Q: How can a nanobody grip a site where acidic side chains sit beside an exposed hydrophobic patch?

A: It must cover the oily surface without leaving buried charges short of partners. The site belongs to a DUF2577 family protein from Bacillota. All structures here are models, so every effect on binding is a prediction.

Q: The target sequence is: MAKLLDQIQNIIESYLEAKKLTESIVGTIEKTNPLIVKIDSKLPIDEDFIHVPSSIKIDSDDIGEKLLLLRVQNGQLFVVLDKY

The starting nanobody, numbered sequentially, is: QVQLVESGGGLVQAGGSLRLSCAASGFTVSSYNMYWYRQAPGKEREWVAAILRIGGTPRYADSVKGRFTISRDNAKNTVYLQMNSLKPEDTAVYYCNVLRLDSSGNLRAYWGQGTQVTVSA

Predicted starting complex, target first:
Amino acid sequence: MAKLLDQIQNIIESYLEAKKLTESIVGTIEKTNPLIVKIDSKLPIDEDFIHVPSSIKIDSDDIGEKLLLLRVQNGQLFVVLDKY
Amino acid sequence: QVQLVESGGGLVQAGGSLRLSCAASGFTVSSYNMYWYRQAPGKEREWVAAILRIGGTPRYADSVKGRFTISRDNAKNTVYLQMNSLKPEDTAVYYCNVLRLDSSGNLRAYWGQGTQVTVSA
Repeated sequence: MAKLLDQIQNIIESYLEAKKLTESIVGTIEKTNPLIVKIDSKLPIDEDFIHVPSSIKIDSDDIGEKLLLLRVQNGQLFVVLDKY
Repeated sequence: QVQLVESGGGLVQAGGSLRLSCAASGFTVSSYNMYWYRQAPGKEREWVAAILRIGGTPRYADSVKGRFTISRDNAKNTVYLQMNSLKPEDTAVYYCNVLRLDSSGNLRAYWGQGTQVTVSA
């Protein structure tokens, strides 16, 4: 019976991984005003996809620095968690 | 498979109107930020309008504000661009666009084939 439980857990883990659920990622600040963040070398995201909590300040001195982001809603929203 | 198919383009006189449609398959438009872009001959592709999955006011390029309206029909899985008071400067191929996660977890742009809009003086 322990092997059946392990198999069920493996199926659930594989399903959750395939769903591309919430995940933390690192982005690099490319520009401010408007904010543009590069999450990979290929495609930057802008304020349509980014929420910056009011407790976090990002200004031109931060260009080139990194952000810790929470990817939610199938990559349609990235919430800034912290300056990295 | 993600697919975007634009339609509704054509030849129209200045001051006229057209409604473009972007029929989507492989994903649900209500769950995604959706965009219209256009590309005139010899120019780079430029952003025209955006409608976000979360509510709020749609956004428009300054050159089209007050004349164009982006909307979405979730039952038909279709995004529209209503273009009023058309000007010769609006002549371009109009493209529908969505950014979606690929298998590696990175956002990737998906484009339709475009629909031609020609505005005669």

Each variant mutates the running best nanobody. What does Arg59Tyr/Asn106Gly do?

A: It is predicted to be very harmful, leaving no reliable binding mode. In CDR2, Arg59 forms a salt bridge with target Asp48, which neutral tyrosine cannot replace. CDR3's Asn106 only grazes the target, so the lost charge is the likelier cause.

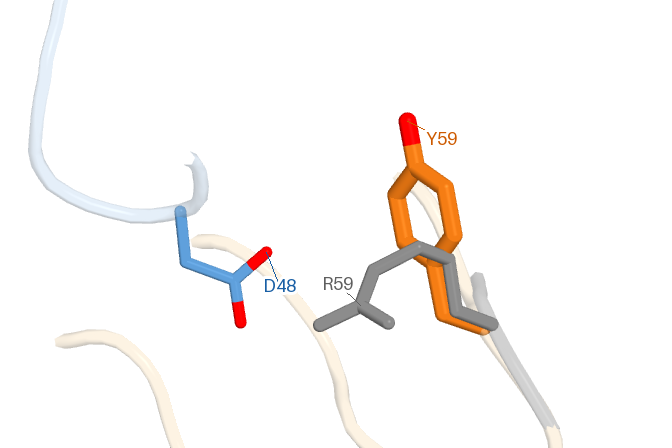
Arg59Tyr near target Asp48, overlaid on the earlier pose, with the old side chain gray, the new orange and target residues blue. Only one of the repeated predictions is pictured each time, with dashes for its possible hydrogen bonds; only those that persist from model to model count as bonds in the text.

Q: And Arg53Gly/Leu99Glu?

A: The prediction is severely harmful, with no dependable pose. Glycine removes a CDR2 side chain lying against target Gln73 and Gln76. Glutamate puts charge where CDR3's Leu99 covers target Leu43 and Phe49, probably a costly burial.

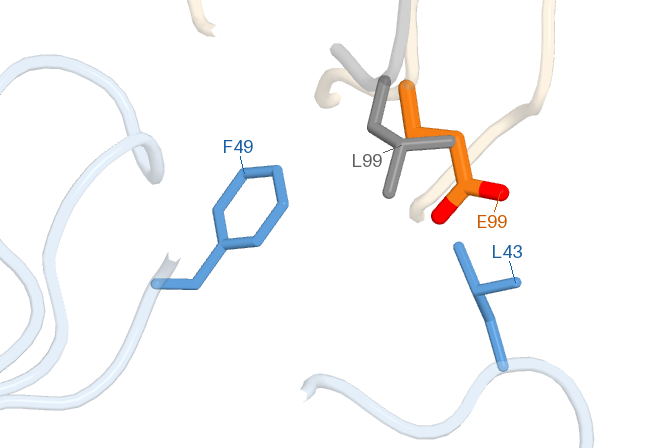
Leu99Glu near target Leu43 and Phe49, overlaid on the earlier pose.

Q: What about Asn106Asp/Arg108Glu?

A: This is predicted to be harmless but no better. Asp106 approaches the like-charged target Asp40, while position 108 only brushes target Leu43 either way. These CDR3 positions seem peripheral enough to tolerate acids.

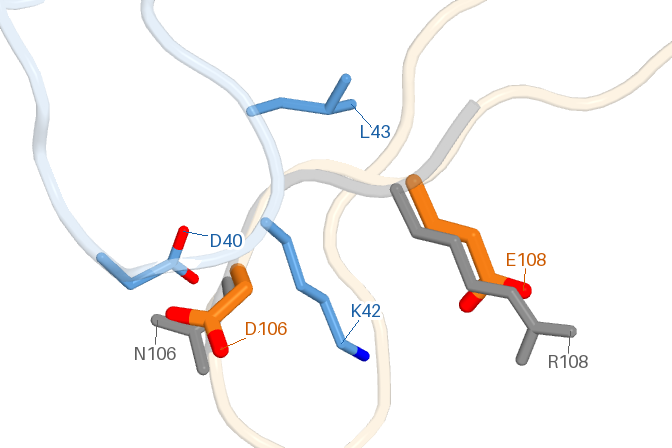
Asn106Asp/Arg108Glu with target Asp40, Lys42 and Leu43.

Q: Leu99Gln/Leu107Pro?

A: Very harmful, the models suggest, and the pose becomes uncertain. Both leucines touch target Phe49, and Leu107 also reaches target Phe78. Polar glutamine and backbone-constraining proline probably cover these rings poorly.

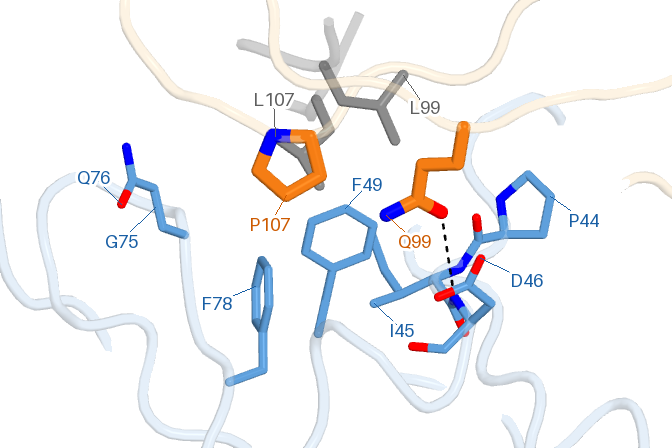
Leu99Gln/Leu107Pro with target residues including Phe49 and Phe78.

Q: How does Tyr32Arg/Leu99Tyr fare?

A: It is predicted to be strongly harmful, yielding no credible complex. CDR1 loses the Tyr32 ring resting on target Gln76, and tyrosine at 99 may be too bulky beside target Leu43 and Phe49. Either could be responsible.

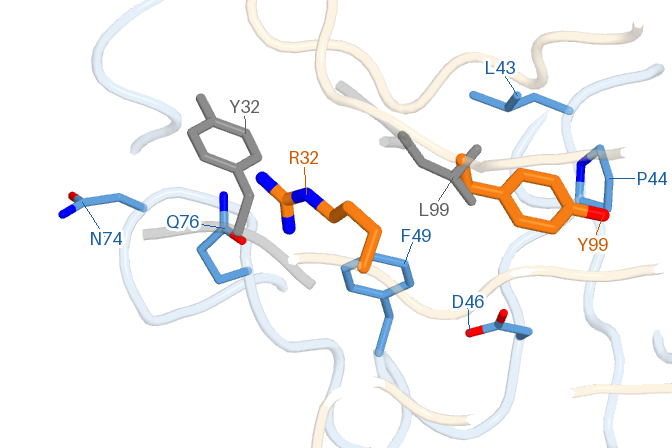
Tyr32Arg/Leu99Tyr with target residues including Leu43, Phe49 and Gln76.

Q: And Asn33Gln/Ile54Thr?

A: Severe harm is predicted, without a settled pose. CDR1's Asn33 hydrogen-bonds to the backbone of target Asp48 and touches target Phe49; longer glutamine may overshoot. CDR2's Ile54 has no consistent contact to lose.

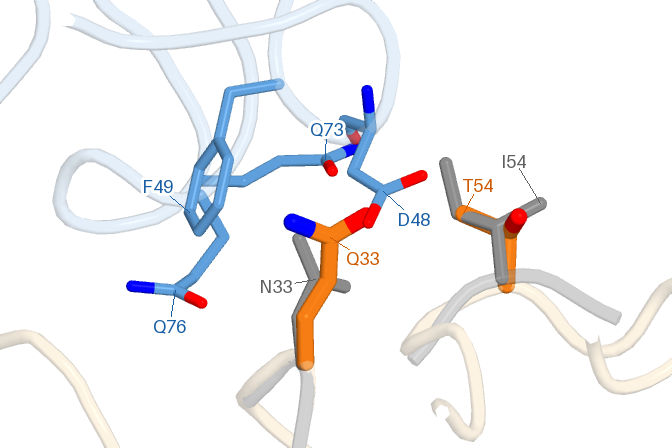
Asn33Gln/Ile54Thr near target Asp48, Phe49, Gln73 and Gln76, overlaid on the earlier pose.

Q: What happens with Tyr35Arg/Arg53Leu?

A: It is predicted to be helpful and becomes the running best. Tyr35 in CDR1 hydrogen-bonds to target Asp48, whereas arginine forms salt bridges with both target Asp46 and Asp48. Leu53 keeps the contacts with target Gln73 and Gln76. The binder's Asn33 shifts its side-chain hydrogen bond from the backbone of target Asp48 to that of Gln76. Charge pairing plausibly explains the gain, though neither mutation is isolated.

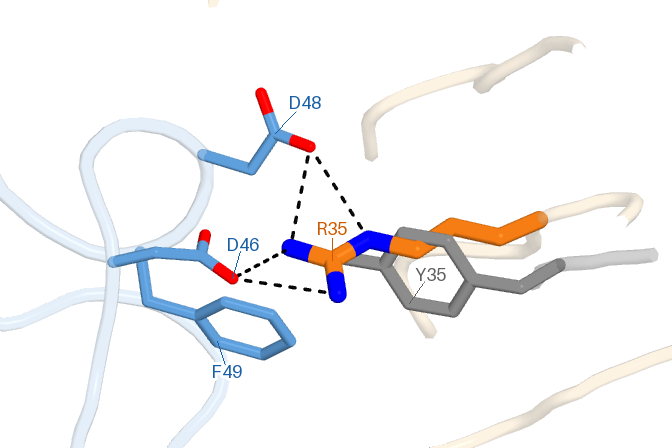
Tyr35Arg with target Asp46, Asp48 and Phe49.

Q: From there, Arg100Ile/Leu107Ile?

A: The pair is predicted to be very harmful, with no trustworthy placement. CDR3's Arg100 only skims target Gln76, but Leu107 now lies against target Ile45 and Phe49. Isoleucine branches nearer the backbone and may fit poorly there.

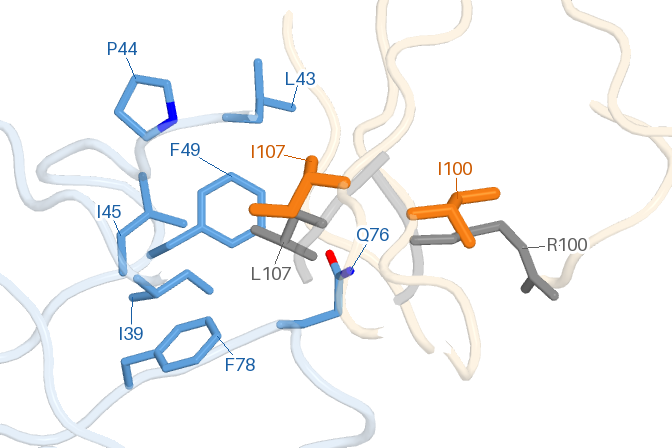
Arg100Ile/Leu107Ile with target residues including Ile45, Phe49 and Gln76.

Q: Leu99Thr/Ala109Tyr?

A: This comes out harmful in the prediction. Smaller Thr99 keeps target Phe49 and the backbone hydrogen bond to target Gln76 but loses target Leu43. CDR3's Tyr109 now leans on that leucine, as does the binder's Leu107, which leaves target Phe49. The rearranged packing may be poorer.

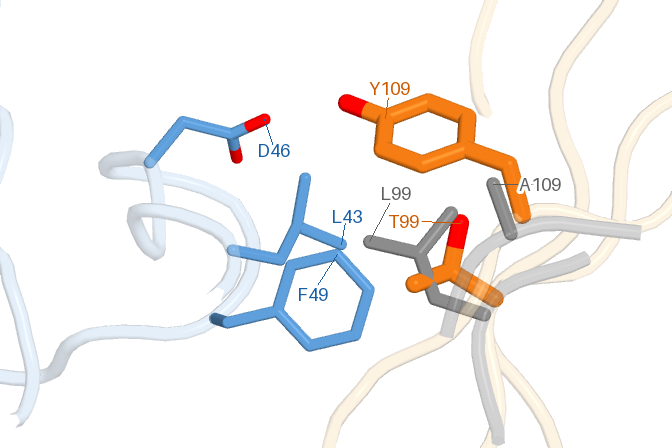
Leu99Thr/Ala109Tyr with target Leu43, Asp46 and Phe49.

Q: What of Asn33Ile/Asp102Trp?

A: It is predicted to be badly harmful; no clear pose emerges. Isoleucine cannot make Asn33's side-chain hydrogen bond to the backbone of target Gln76. Bulky tryptophan may also disturb CDR3, where the Asp102 backbone bonds to target Lys20.

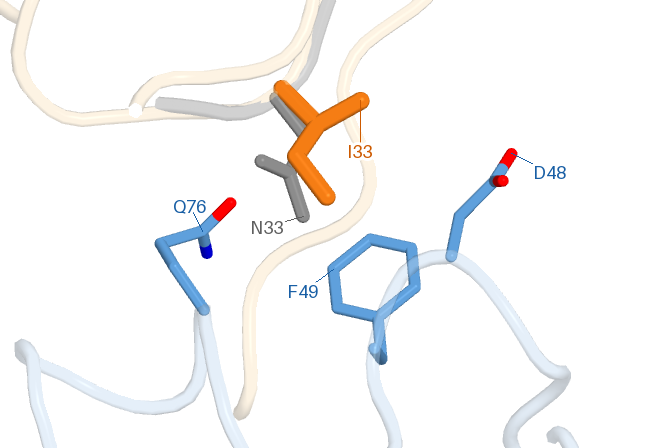
Asn33Ile near target Asp48, Phe49 and Gln76, overlaid on the earlier pose.

Q: And Arg35Tyr/Ser103Pro?

A: The models call it harmful. Tyrosine trades the salt bridges for a hydrogen bond to target Asp48, and CDR3 loses Ser103's backbone bond to target Lys20. This supports arginine at 35, though proline may share the blame.

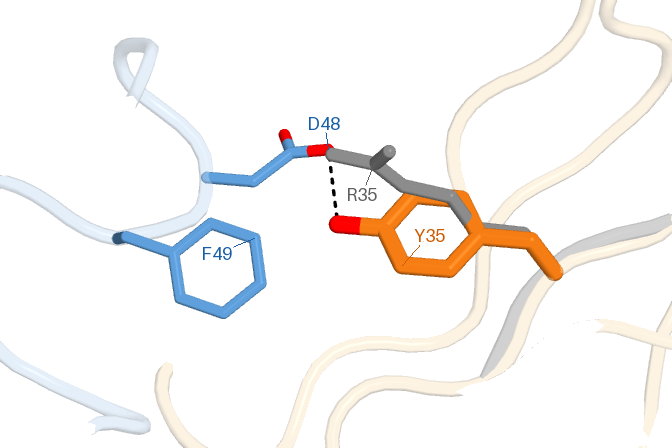
Arg35Tyr with target Asp48 and Phe49, the old binder overlaid on the new pose.

Q: How about Tyr32Asp/Arg35Lys?

A: It is predicted to be very harmful, and the binding mode is unresolved. Tyr32 now hydrogen-bonds to target Asn74 while touching target Gln76, a reach that aspartate lacks. Lysine keeps the charge but may not span target Asp46 and Asp48 as arginine's broad tip does.

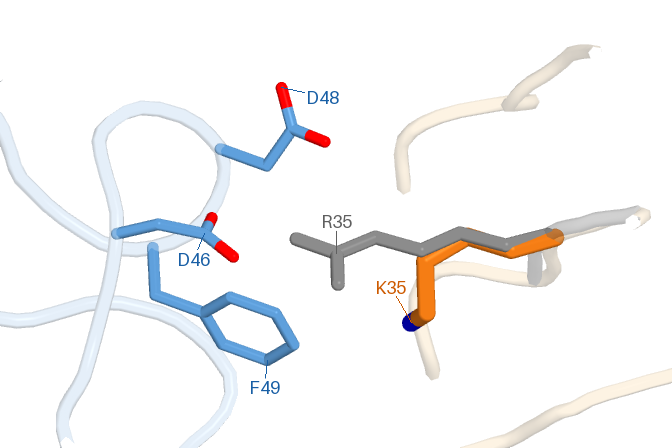
Arg35Lys near target Asp46, Asp48 and Phe49, overlaid on the earlier pose.

Q: Arg35Phe/Leu101Phe?

A: Strongly harmful is the prediction, with no convincing pose. Phe35 offers the target's aspartates neither charge nor hydrogen bonds. CDR3's Leu101 nestles among target Lys20, Arg71, Asn74 and Gly75, where a ring may not fit.

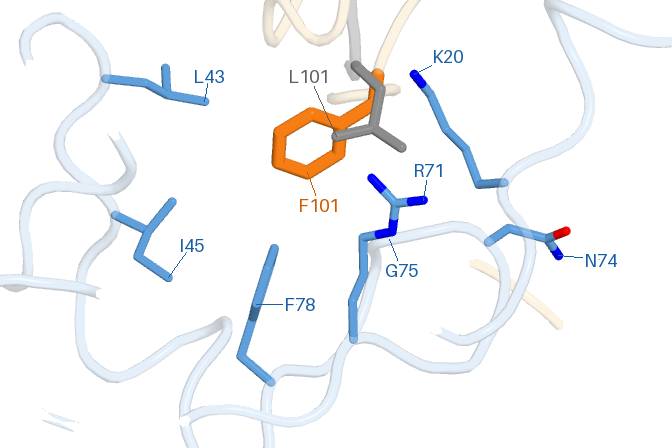
Leu101Phe with target residues including Lys20, Arg71, Asn74 and Gly75.

Q: What does Ser31Thr/Asn106Asp do?

A: It is predicted to be harmless, leaving the running best in place. CDR1's position 31 only grazes target Gln76 either way. Asp106 keeps contact with target Lys42, whose charge may offset repulsion from target Asp40.

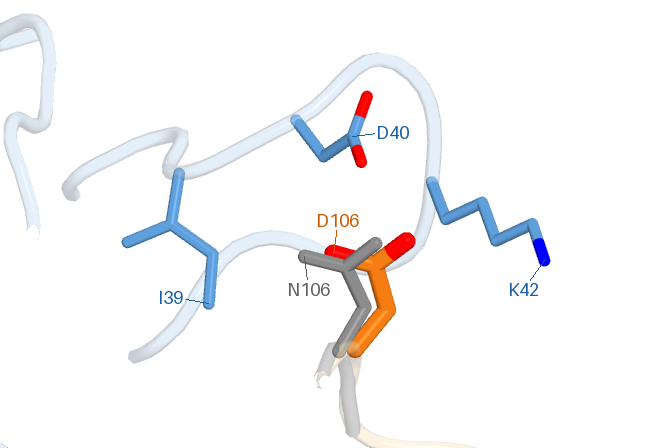
Asn106Asp with target Ile39, Asp40 and Lys42.

Q: And Leu101Pro/Asn106Gln?

A: The variant is predicted to be severely harmful and cannot be placed reliably. Proline removes Leu101's reach toward target Lys20 and Arg71 and may bend CDR3. Position 106, beside target Lys42, tolerates aspartate, so glutamine seems the lesser suspect.

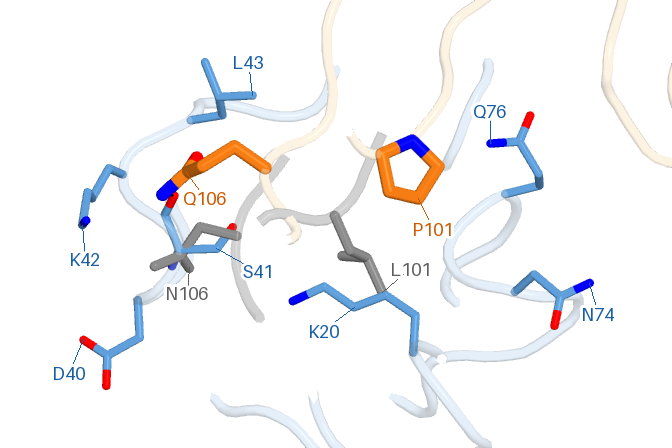
Leu101Pro/Asn106Gln with target residues including Lys20, Lys42 and Asn74.

Q: Leu53Ile/Leu99Thr?

A: Harmless, the prediction says, with no real change. Ile53 retains target Gln73 and Gln76, while Thr99 again keeps target Phe49 and loses target Leu43. Threonine is therefore tolerable here, so the earlier setback may owe more to Ala109Tyr.

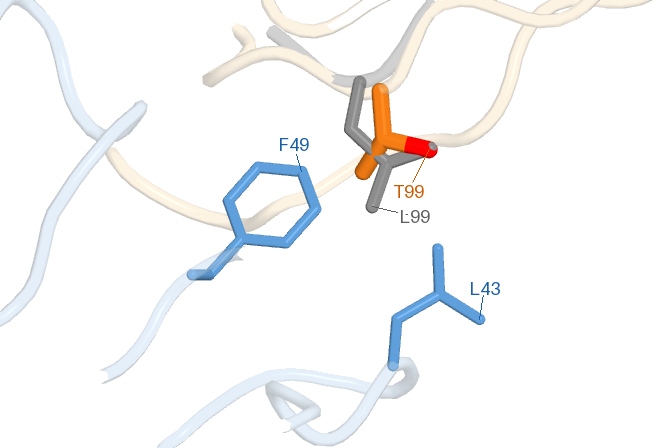
Leu99Thr with target Leu43 and Phe49.

Q: What about Ala50Ser/Leu99Ile?

A: It is predicted to be helpful and becomes the running best. In CDR2, Ala50 merely brushes target Asp48, whereas serine hydrogen-bonds to it. Ile99 preserves leucine's contacts, and the binder's Leu107 shifts from target Ile45 and Phe49 toward Leu43. Either the new bond or the repacking could explain the gain.

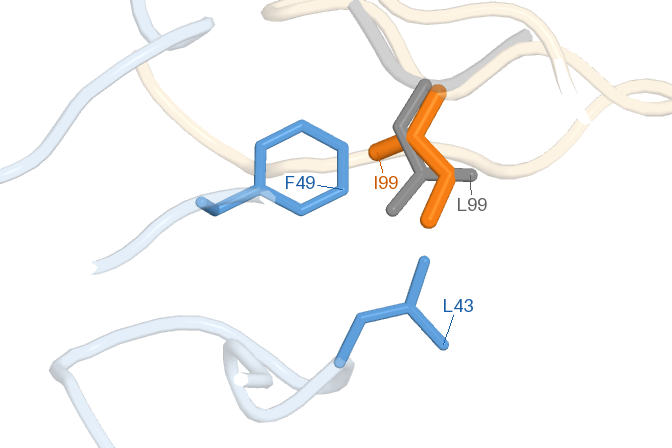
Leu99Ile with target Leu43 and Phe49.

Q: Which design is best overall?

A: The one carrying Tyr35Arg/Ala50Ser/Arg53Leu/Leu99Ile. It is predicted to be far better than the start, though its modeled interface is only moderately certain.

Its sequence is: QVQLVESGGGLVQAGGSLRLSCAASGFTVSSYNMRWYRQAPGKEREWVASILLIGGTPRYADSVKGRFTISRDNAKNTVYLQMNSLKPEDTAVYYCNVIRLDSSGNLRAYWGQGTQVTVSA

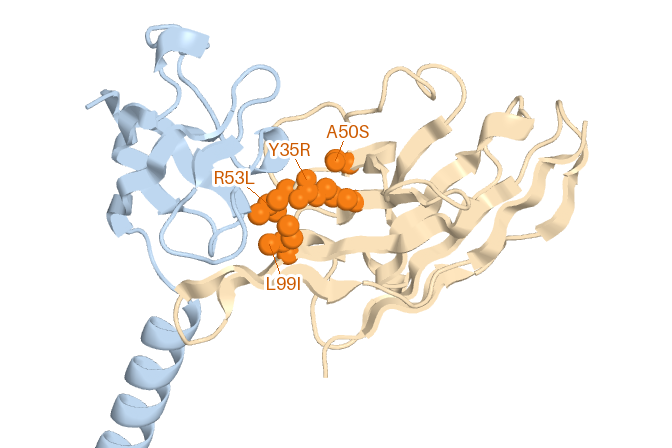
The final complex, with the target pale blue, the binder pale orange and side chains that differ from the start as orange spheres.

Q: So what does this target want from a binder?

A: The predictions favor positive charges and hydrogen-bond donors at its acidic patch: Arg35 pairs with target Asp46 and Asp48, while Ser50 and Arg59 also engage target Asp48.

They favor aliphatic cover beside it, with Ile99 on target Leu43 and Phe49, and Leu107 on target Ile39, Leu43 and Phe78. Around the target loop from Gln73 to Gln76, they favor the binder's Tyr32, a short amide at 33, leucine or isoleucine at 53, and Leu101. Binder positions 31, 106 and 108 look more forgiving.

Changes to avoid include removing the binder's arginines at 35 or 59, replacing Tyr32 or Asn33, putting glutamate, glutamine or tyrosine at 99, swapping Leu101 or Leu107, and adding prolines to CDR3. Because the mutations come in pairs, each warning about a single position remains an inference.